Side-chain edits in a minibinder against an archaeal OB domain-containing protein

The target was an OB domain-containing protein from Archaea.

Target sequence: MYEDTKRKLEENEGNTISIVGIISSIIWQHMLIHDDRHPEINYIDLENGFQLVVYTDKEINCEDEIEIIGKVIKVKGSKNPRSKLSDEYCEFQLIADSWKCI

Starting binder sequence: MEFEKLAALVLRRVDEAGDSMGFDLVEFMFYEYELDGLVNYTANLVFRLVDGGGNEKIRRVEFGDKAPNDSDAEAQKVLDRLLAKIKEVLSQ

This is the structural model for those sequences.
């Protein structure tokens, strides 16, 4: 299940997808980008404990499930001995086009 | 330019820029992603200066930029804009 979600993201780099999740209560470490058009950083729990970083233009304020439509990005990071990131050099994330509470 | 090579160059140049203004680079994060046919870069830098009276100054640089491709020439332009941002922030 975790691997299925990771594979869906990998297969859709640069493509628009739809995902459903909830706002995370526990935030993991991520490679966070800076994008002026999408300044709000949201942490979305998907099935099987996968946590997706989603960038939006405005804060998501949903009590329950959220449908998010957005473009998948692959973020490459440099190795930095001061960083607590894993040995992985990339993370897949979402730039939201839209979202709605469901 | 290959990302790992660019990241090493960026680290060296931003460290040197901070040093020239009396700041130590204490945190370096540099990321790349492709979106809508553009190459996007993110840098998050933390610089620290302790003056002769023991007062500490912390300066944070949050930088996002886009390039039409990852050529050496375009990568250099992104670096030049980052260095300009650093000088702006550290001179405040």
């Amino acid at each position: 299940m975790y691997e299925d979600t990771k594979r869906k993201l990998e297969e859709n780099e640069g493509n628009t997808i739809s995902i459903v999740g909830i706002i995370s209560s526990i935030i993991w470490q991520h490679m966070l980008i800076h994008d002026d058009r999408h300044p709000e950083i949201n942490y979305i729990d998907l099935e099987n404990g996968f946590q997706l970083v989603v960038y939006t233009d405005k804060e998501i304020n949903c009590e329950d499930e959220i449908e998010i439509i957005g473009k998948v990005i692959k973020v490459k990071g440099s190795k930095n001995p001061r960083s607590k990131l894993s040995d992985e050099y990339c993370e897949f994330q979402l730039i939201a086009d839209s979202w709605k509470c469901i | 330019m290959e990302f790992e090579k660019l990241a090493a160059l960026v680290l060296r140049r931003v460290d040197e820029a901070g040093d020239s203004m009396g700041f130590d680079l204490v945190e370096f994060m540099f990321y790349e992603y492709e979106l809508d046919g553009l190459v996007n870069y993110t840098a998050n830098l933390v610089f620290r200066l302790v003056d002769g009276g023991g007062n500490e100054k912390i300066r944070r640089v949050e930088f996002g930029d886009k390039a039409p491709n990852d050529s050496d020439a375009e990568a250099q332009k992104v670096l030049d804009r980052l260095l300009a941002k650093i000088k702006e922030v550290l001179s405040q």

All structures and binding effects described here, however plausible, were computed rather than measured.

1. The first variant changed the binder's F to T at position 3, in the first helix, and N to T at position 44, in the second strand. F3 had rested against target K76, G77 and S78, while N44 had only grazed target L32. The pair was expected to leave affinity about the same, so the starting sequence remained the working design. T3 just brushed target K76 and T44 had no lasting contact, suggesting that the ring at position 3 contributed little.

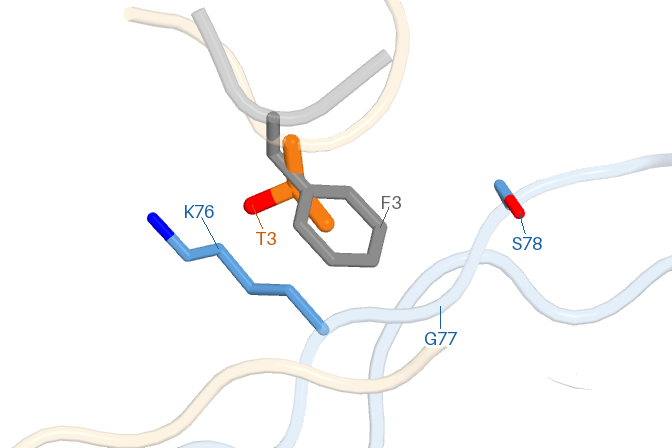
F to T at position 3 beside target K76, G77 and S78, with the old side chain gray, the new one orange and target residues blue. Each close-up shows one of several predicted models, with close polar atoms joined by dashes; only those that persist from model to model count as bonds in the text.

2. Two edits came together in the first strand: E to F at position 32 and Y to W at position 33. E32 had made a backbone hydrogen bond and a salt bridge with target K76, and Y33 had lain against target I33, I73 and V75. This variant was expected to reduce affinity and was set aside. W33 met the same three residues, while F32 kept the backbone bond but traded the salt bridge for packing. Losing the charge may have been the cost, though neither edit was tested alone.

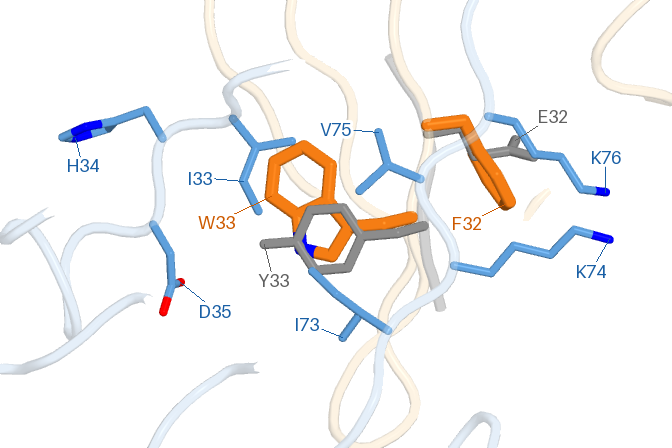
Y to W at position 33 and E to F at position 32, with target I33, I73, V75 and K76.

3. The edit F to N at position 30 altered a first-strand residue whose backbone was hydrogen-bonded to that of target S78. A reduction in affinity was expected. The bond survived, but nearby binder residues Y33 and L35 lost touch with target V75 and I73, respectively. Asparagine favors strands less than phenylalanine does, so it may have supported this stretch less well.

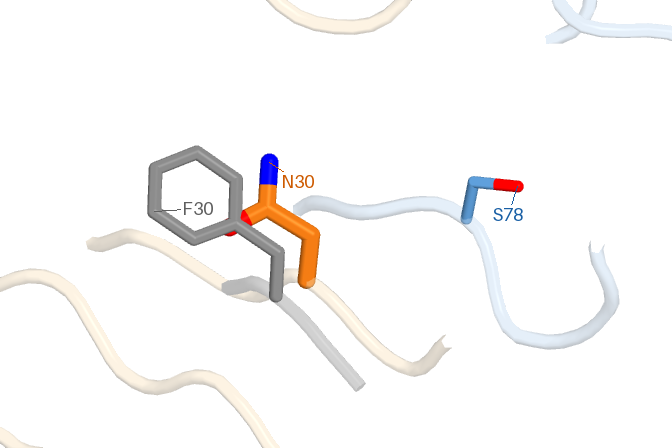
F to N at position 30, next to target S78.

4. The helix was edited again, with F to N at position 3, replacing the ring that lay along target K76, G77 and S78. No real change in affinity was expected, and F3 stayed. N3 made only glancing contact with target K76 and G77. A second small polar replacement supported the inference that this packing was dispensable.

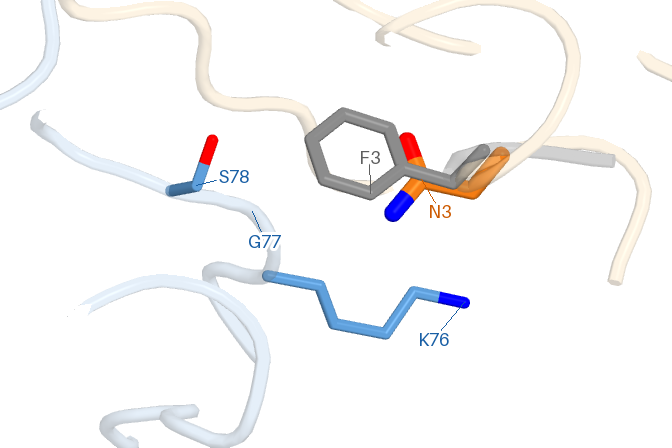
F to N at position 3, with target K76, G77 and S78.

5. Changing Y to V at position 33 put a short, branched side chain where a ring had covered target I33, I73 and V75. The edit was expected to reduce affinity. V33 still reached all three and added target K74, but binder T42 lost its hydrogen bond to the backbone of target H34. Valine probably filled this nonpolar patch less completely, despite having more neighbors.

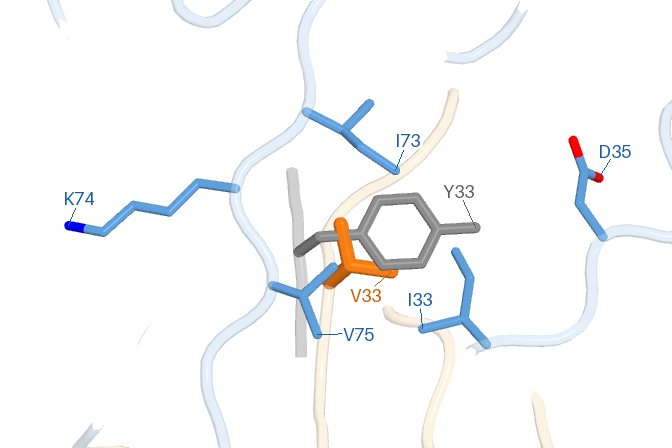
Y to V at position 33, among target I33, I73, K74 and V75.

6. This variant combined Y to F at position 31, in the first strand, with G to A at position 64, in the third. Y31 had nestled against target M31, L32, V75 and G77, and G64 had skimmed target H34. Affinity was expected to hold steady, and neither edit was kept. F31 retained all four neighbors and A64 still hardly reached target H34. The tyrosine hydroxyl therefore appeared unnecessary on this mostly nonpolar surface.

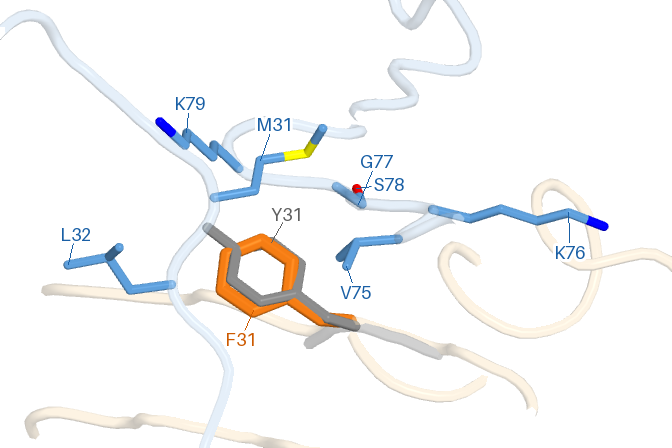
Y to F at position 31, with target M31, L32, V75 and G77.

7. Next, F to E at position 3 accompanied Y to I at position 31. F3 had contacted target K76, G77 and S78, and Y31 target M31, L32, V75 and G77. Together the edits were expected to reduce affinity. The binder could not be placed reliably, leaving its new contacts unknown. Since position 3 had tolerated other replacements, the lost ring at 31 was a plausible cause, although the new negative charge could also have mattered.

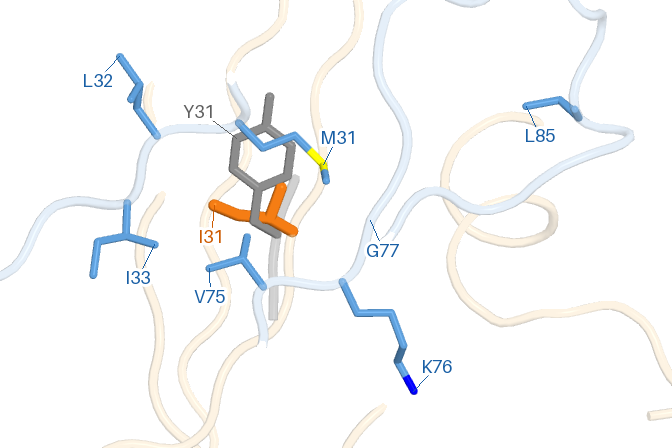
Y to I at position 31, shown with target M31, L32, V75 and G77.

8. With Y to Q at position 33, a flexible polar side chain replaced the ring lying on target I33, I73 and V75. This was expected to reduce affinity sharply. No dependable model of the complex emerged. An amide is a poor partner for isoleucine and valine, which may explain why glutamine fared worse here than valine had.

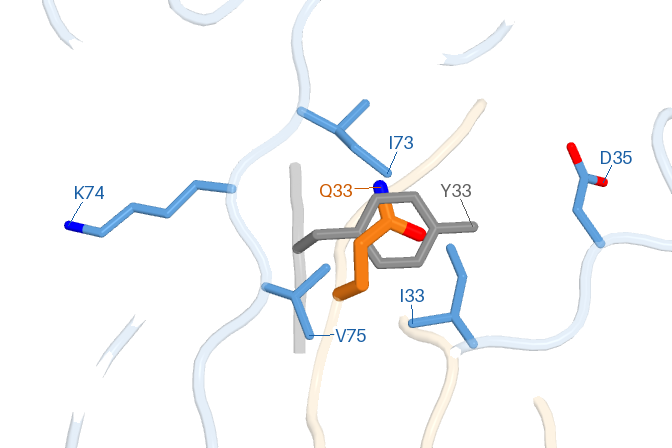
Y to Q at position 33, shown with target I33, I73 and V75.

9. The edit F to W at position 28 enlarged a first-strand residue whose backbone had hydrogen-bonded to target N80. Expected affinity stayed about level, and the working design was unchanged. W28 spread over target S78, K79 and N80 and formed hydrogen bonds with S78. Binder L35 and T42 lost packing elsewhere, however, which may have offset those gains.

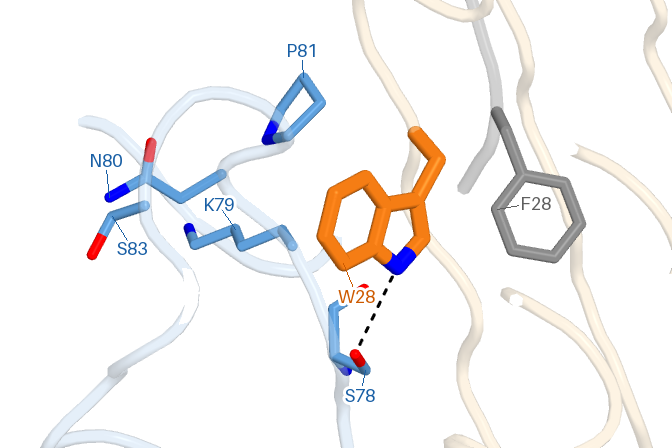
F to W at position 28, alongside target S78, K79, N80 and P81.

10. In a binder loop, D to E at position 36 lengthened a side chain that had formed a salt bridge with target K71. The edit was expected to make little difference to affinity and was not retained. E36 lost the bridge and only brushed target R37. That ion pair was apparently worth little, as is common when water can compete for the charges.

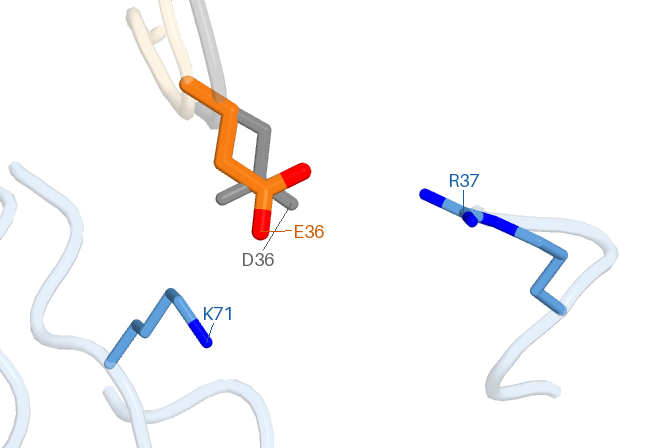
D to E at position 36, with target R37 and K71.

11. Changing G to R at position 64 added a long side chain where glycine had scarcely met target H34. It was expected to enhance affinity, and this variant became the working design. R64 lay against the histidine, plausibly supplying contact that glycine and alanine were too short to make. Other shifts may have contributed: binder F28 gained packing with target S78 and K79, although binder Y31 and Y33 each lost some contact.

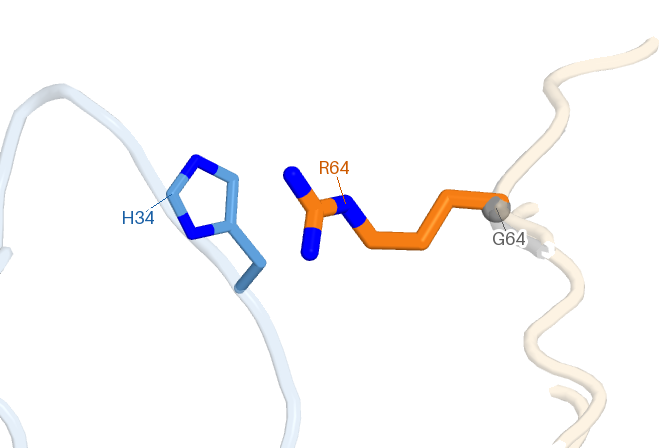
G to R at position 64 near target H34, with the old binder laid onto the new pose.

12. Two aromatic edits followed, F to Y at position 28 and Y to W at position 33. F28 had contacted target S78, K79 and N80, with a backbone bond to N80. Y33 had touched target I33 and V75 and hydrogen-bonded to the backbone of target H34. Enhanced affinity was expected, and both edits were carried forward. Y28 lay along target S78, K79 and P81, W33 covered target I33 and V75, and both hydrogen bonds disappeared. Better packing may have compensated, including that of binder L35 with target I95, but neither edit could be credited alone.

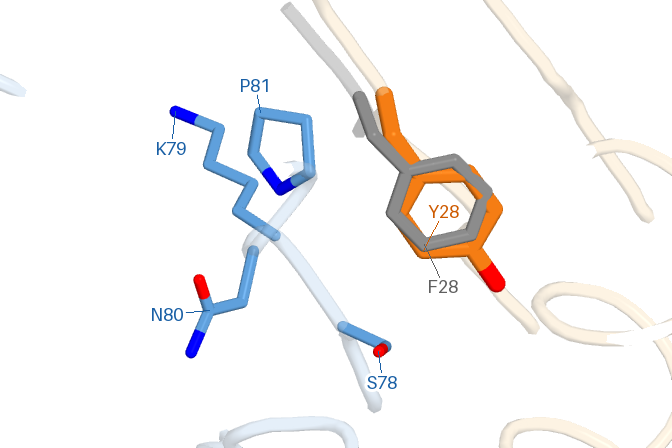
F to Y at position 28, with target S78, K79, N80 and P81.

13. In the second strand, T to Q at position 42 replaced a residue that by then had no consistent contact with the target. The edit was expected to enhance affinity and joined the working design. Q42 hydrogen-bonded to the backbone of target L32 and H34 and leaned against target I33. Its longer reach and an amide able to both donate and accept hydrogen bonds probably suited this target loop.

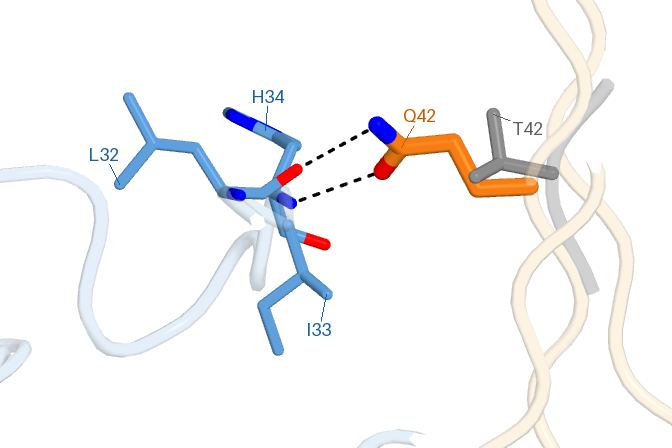
T to Q at position 42, beside target L32, I33 and H34.

14. This variant paired Q to D at position 42 with R to K at position 64. Q42 had bonded to target L32 and H34 and touched I33, while R64 had rested on target H34. The combination was expected to reduce affinity, so Q42 and R64 stayed. K64 still met the histidine, but D42 kept only the bond to target H34. The shorter aspartate, whose charged side chain cannot donate a hydrogen bond, seemed the likelier cause, though it was not isolated.

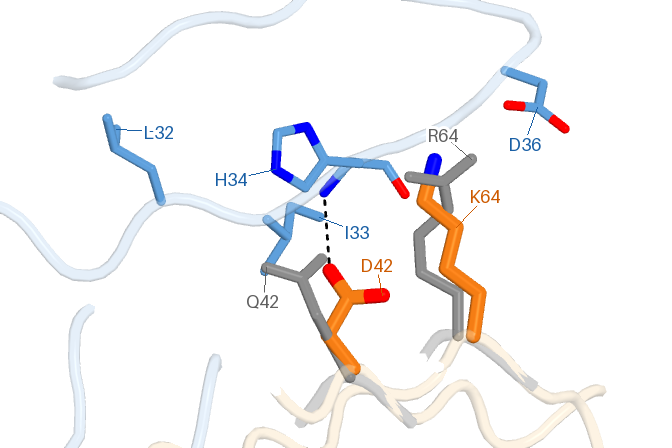
Q to D at position 42 and R to K at position 64, with target L32, I33, H34 and D36.

15. The edit E to Y at position 4, in the first helix, came with E to L at position 32. E4 had sat near the like-charged target E88, and E32 had shared a backbone bond with target K76. A large reduction in affinity was expected. Y4 met target Y89 and binder L32 kept the backbone bond, so the contacts did not explain the result. Both variants that removed E32 fared worse, hinting that its charge mattered even without a steady salt bridge, but each carried a second edit.

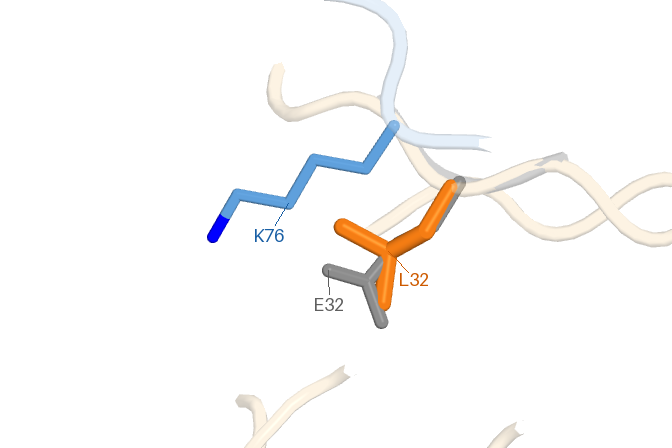
E to L at position 32, next to target K76.

16. Changing L to K at position 35 placed a charge in the first strand where leucine had touched target I95. The edit was expected to reduce affinity greatly. The resulting pose was too uncertain for contacts to be read. Lysine probably suited the nonpolar contact poorly and may also have been repelled by nearby target K71 and R37.

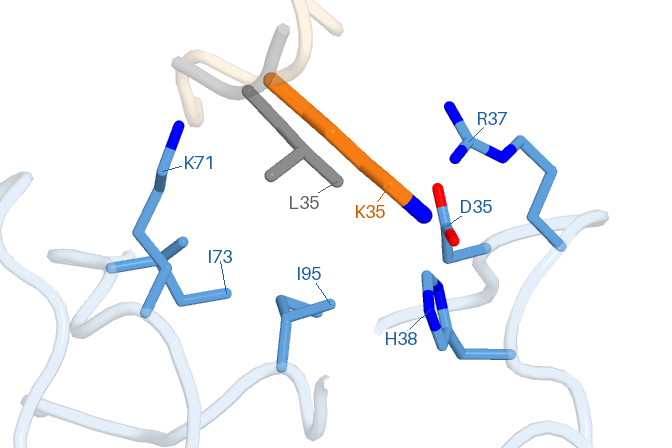
L to K at position 35 near target R37, K71, I73 and I95, with the variant laid onto the earlier design's pose.

17. The edit V to L at position 26 extended a first-strand residue that had no regular partner on the target. Affinity was expected to be essentially unchanged, and V26 remained. L26 merely grazed target N80, suggesting that it lay too far toward the rim to add useful packing.

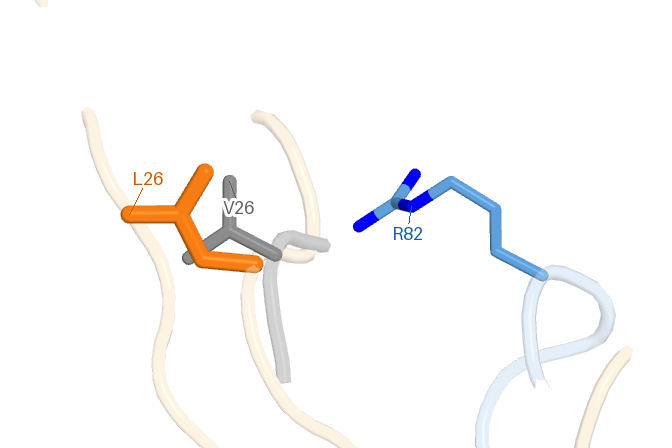
V to L at position 26, shown with target R82.

18. Here Y to W at position 28 was combined with R to L at position 64. Y28 had lain against target S78 and K79, and R64 against target H34. The pair was expected neither to enhance nor to reduce affinity appreciably and was not adopted. W28 shifted to target N80 and P81, while L64 maintained the histidine contact. Packing may thus have mattered more than charge at position 64, unless the two edits offset each other.

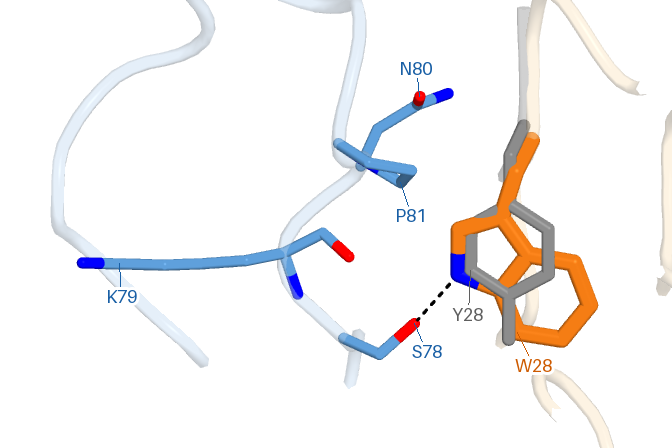
Y to W at position 28, with target S78, K79, N80 and P81.

The best design overall was variant 13, which carried G to R at position 64, F to Y at position 28, Y to W at position 33 and T to Q at position 42. Together these edits were expected to enhance affinity greatly over the start, and the interface was predicted with confidence.

Final binder sequence: MEFEKLAALVLRRVDEAGDSMGFDLVEYMFYEWELDGLVNYQANLVFRLVDGGGNEKIRRVEFRDKAPNDSDAEAQKVLDRLLAKIKEVLSQ

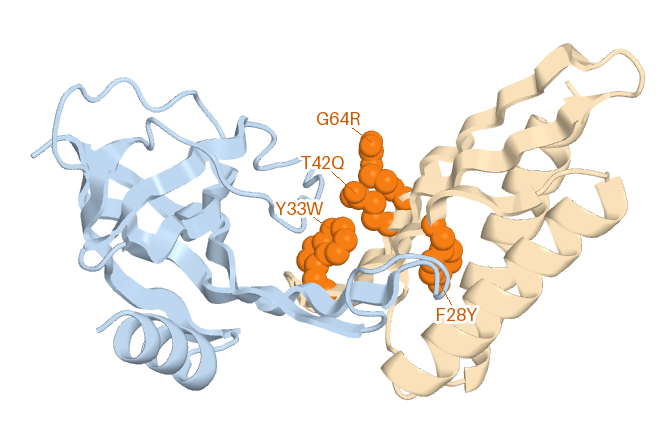
The whole final complex, with the target pale blue, the binder pale orange and side chains that differ from the start as orange spheres.

The predictions favored a binder strand that paired its backbone at positions 30 and 32 with target S78 and K76 and presented nonpolar side chains alongside. That meant an aromatic ring at 31 against target M31 and V75, a large aromatic at 33 against target I33, I73 and V75, and leucine at 35 against target I95. Around this core they favored glutamine at 42 to bond with the backbone of target L32 and H34, a side chain at 64 long enough to rest on target H34, and an aromatic at 28 along target S78 and K79.

Binder positions 3, 26, 36 and 44 appeared more forgiving, although glutamate at 3 remained in doubt. The predictions argued most strongly against glutamine at 33, lysine at 35 and the pairing of tyrosine at 4 with leucine at 32, and also against valine at 33 and asparagine at 30. On the less certain evidence of paired edits, they discouraged removing the ring at 31, giving up glutamate at 32 or shortening glutamine to aspartate at 42.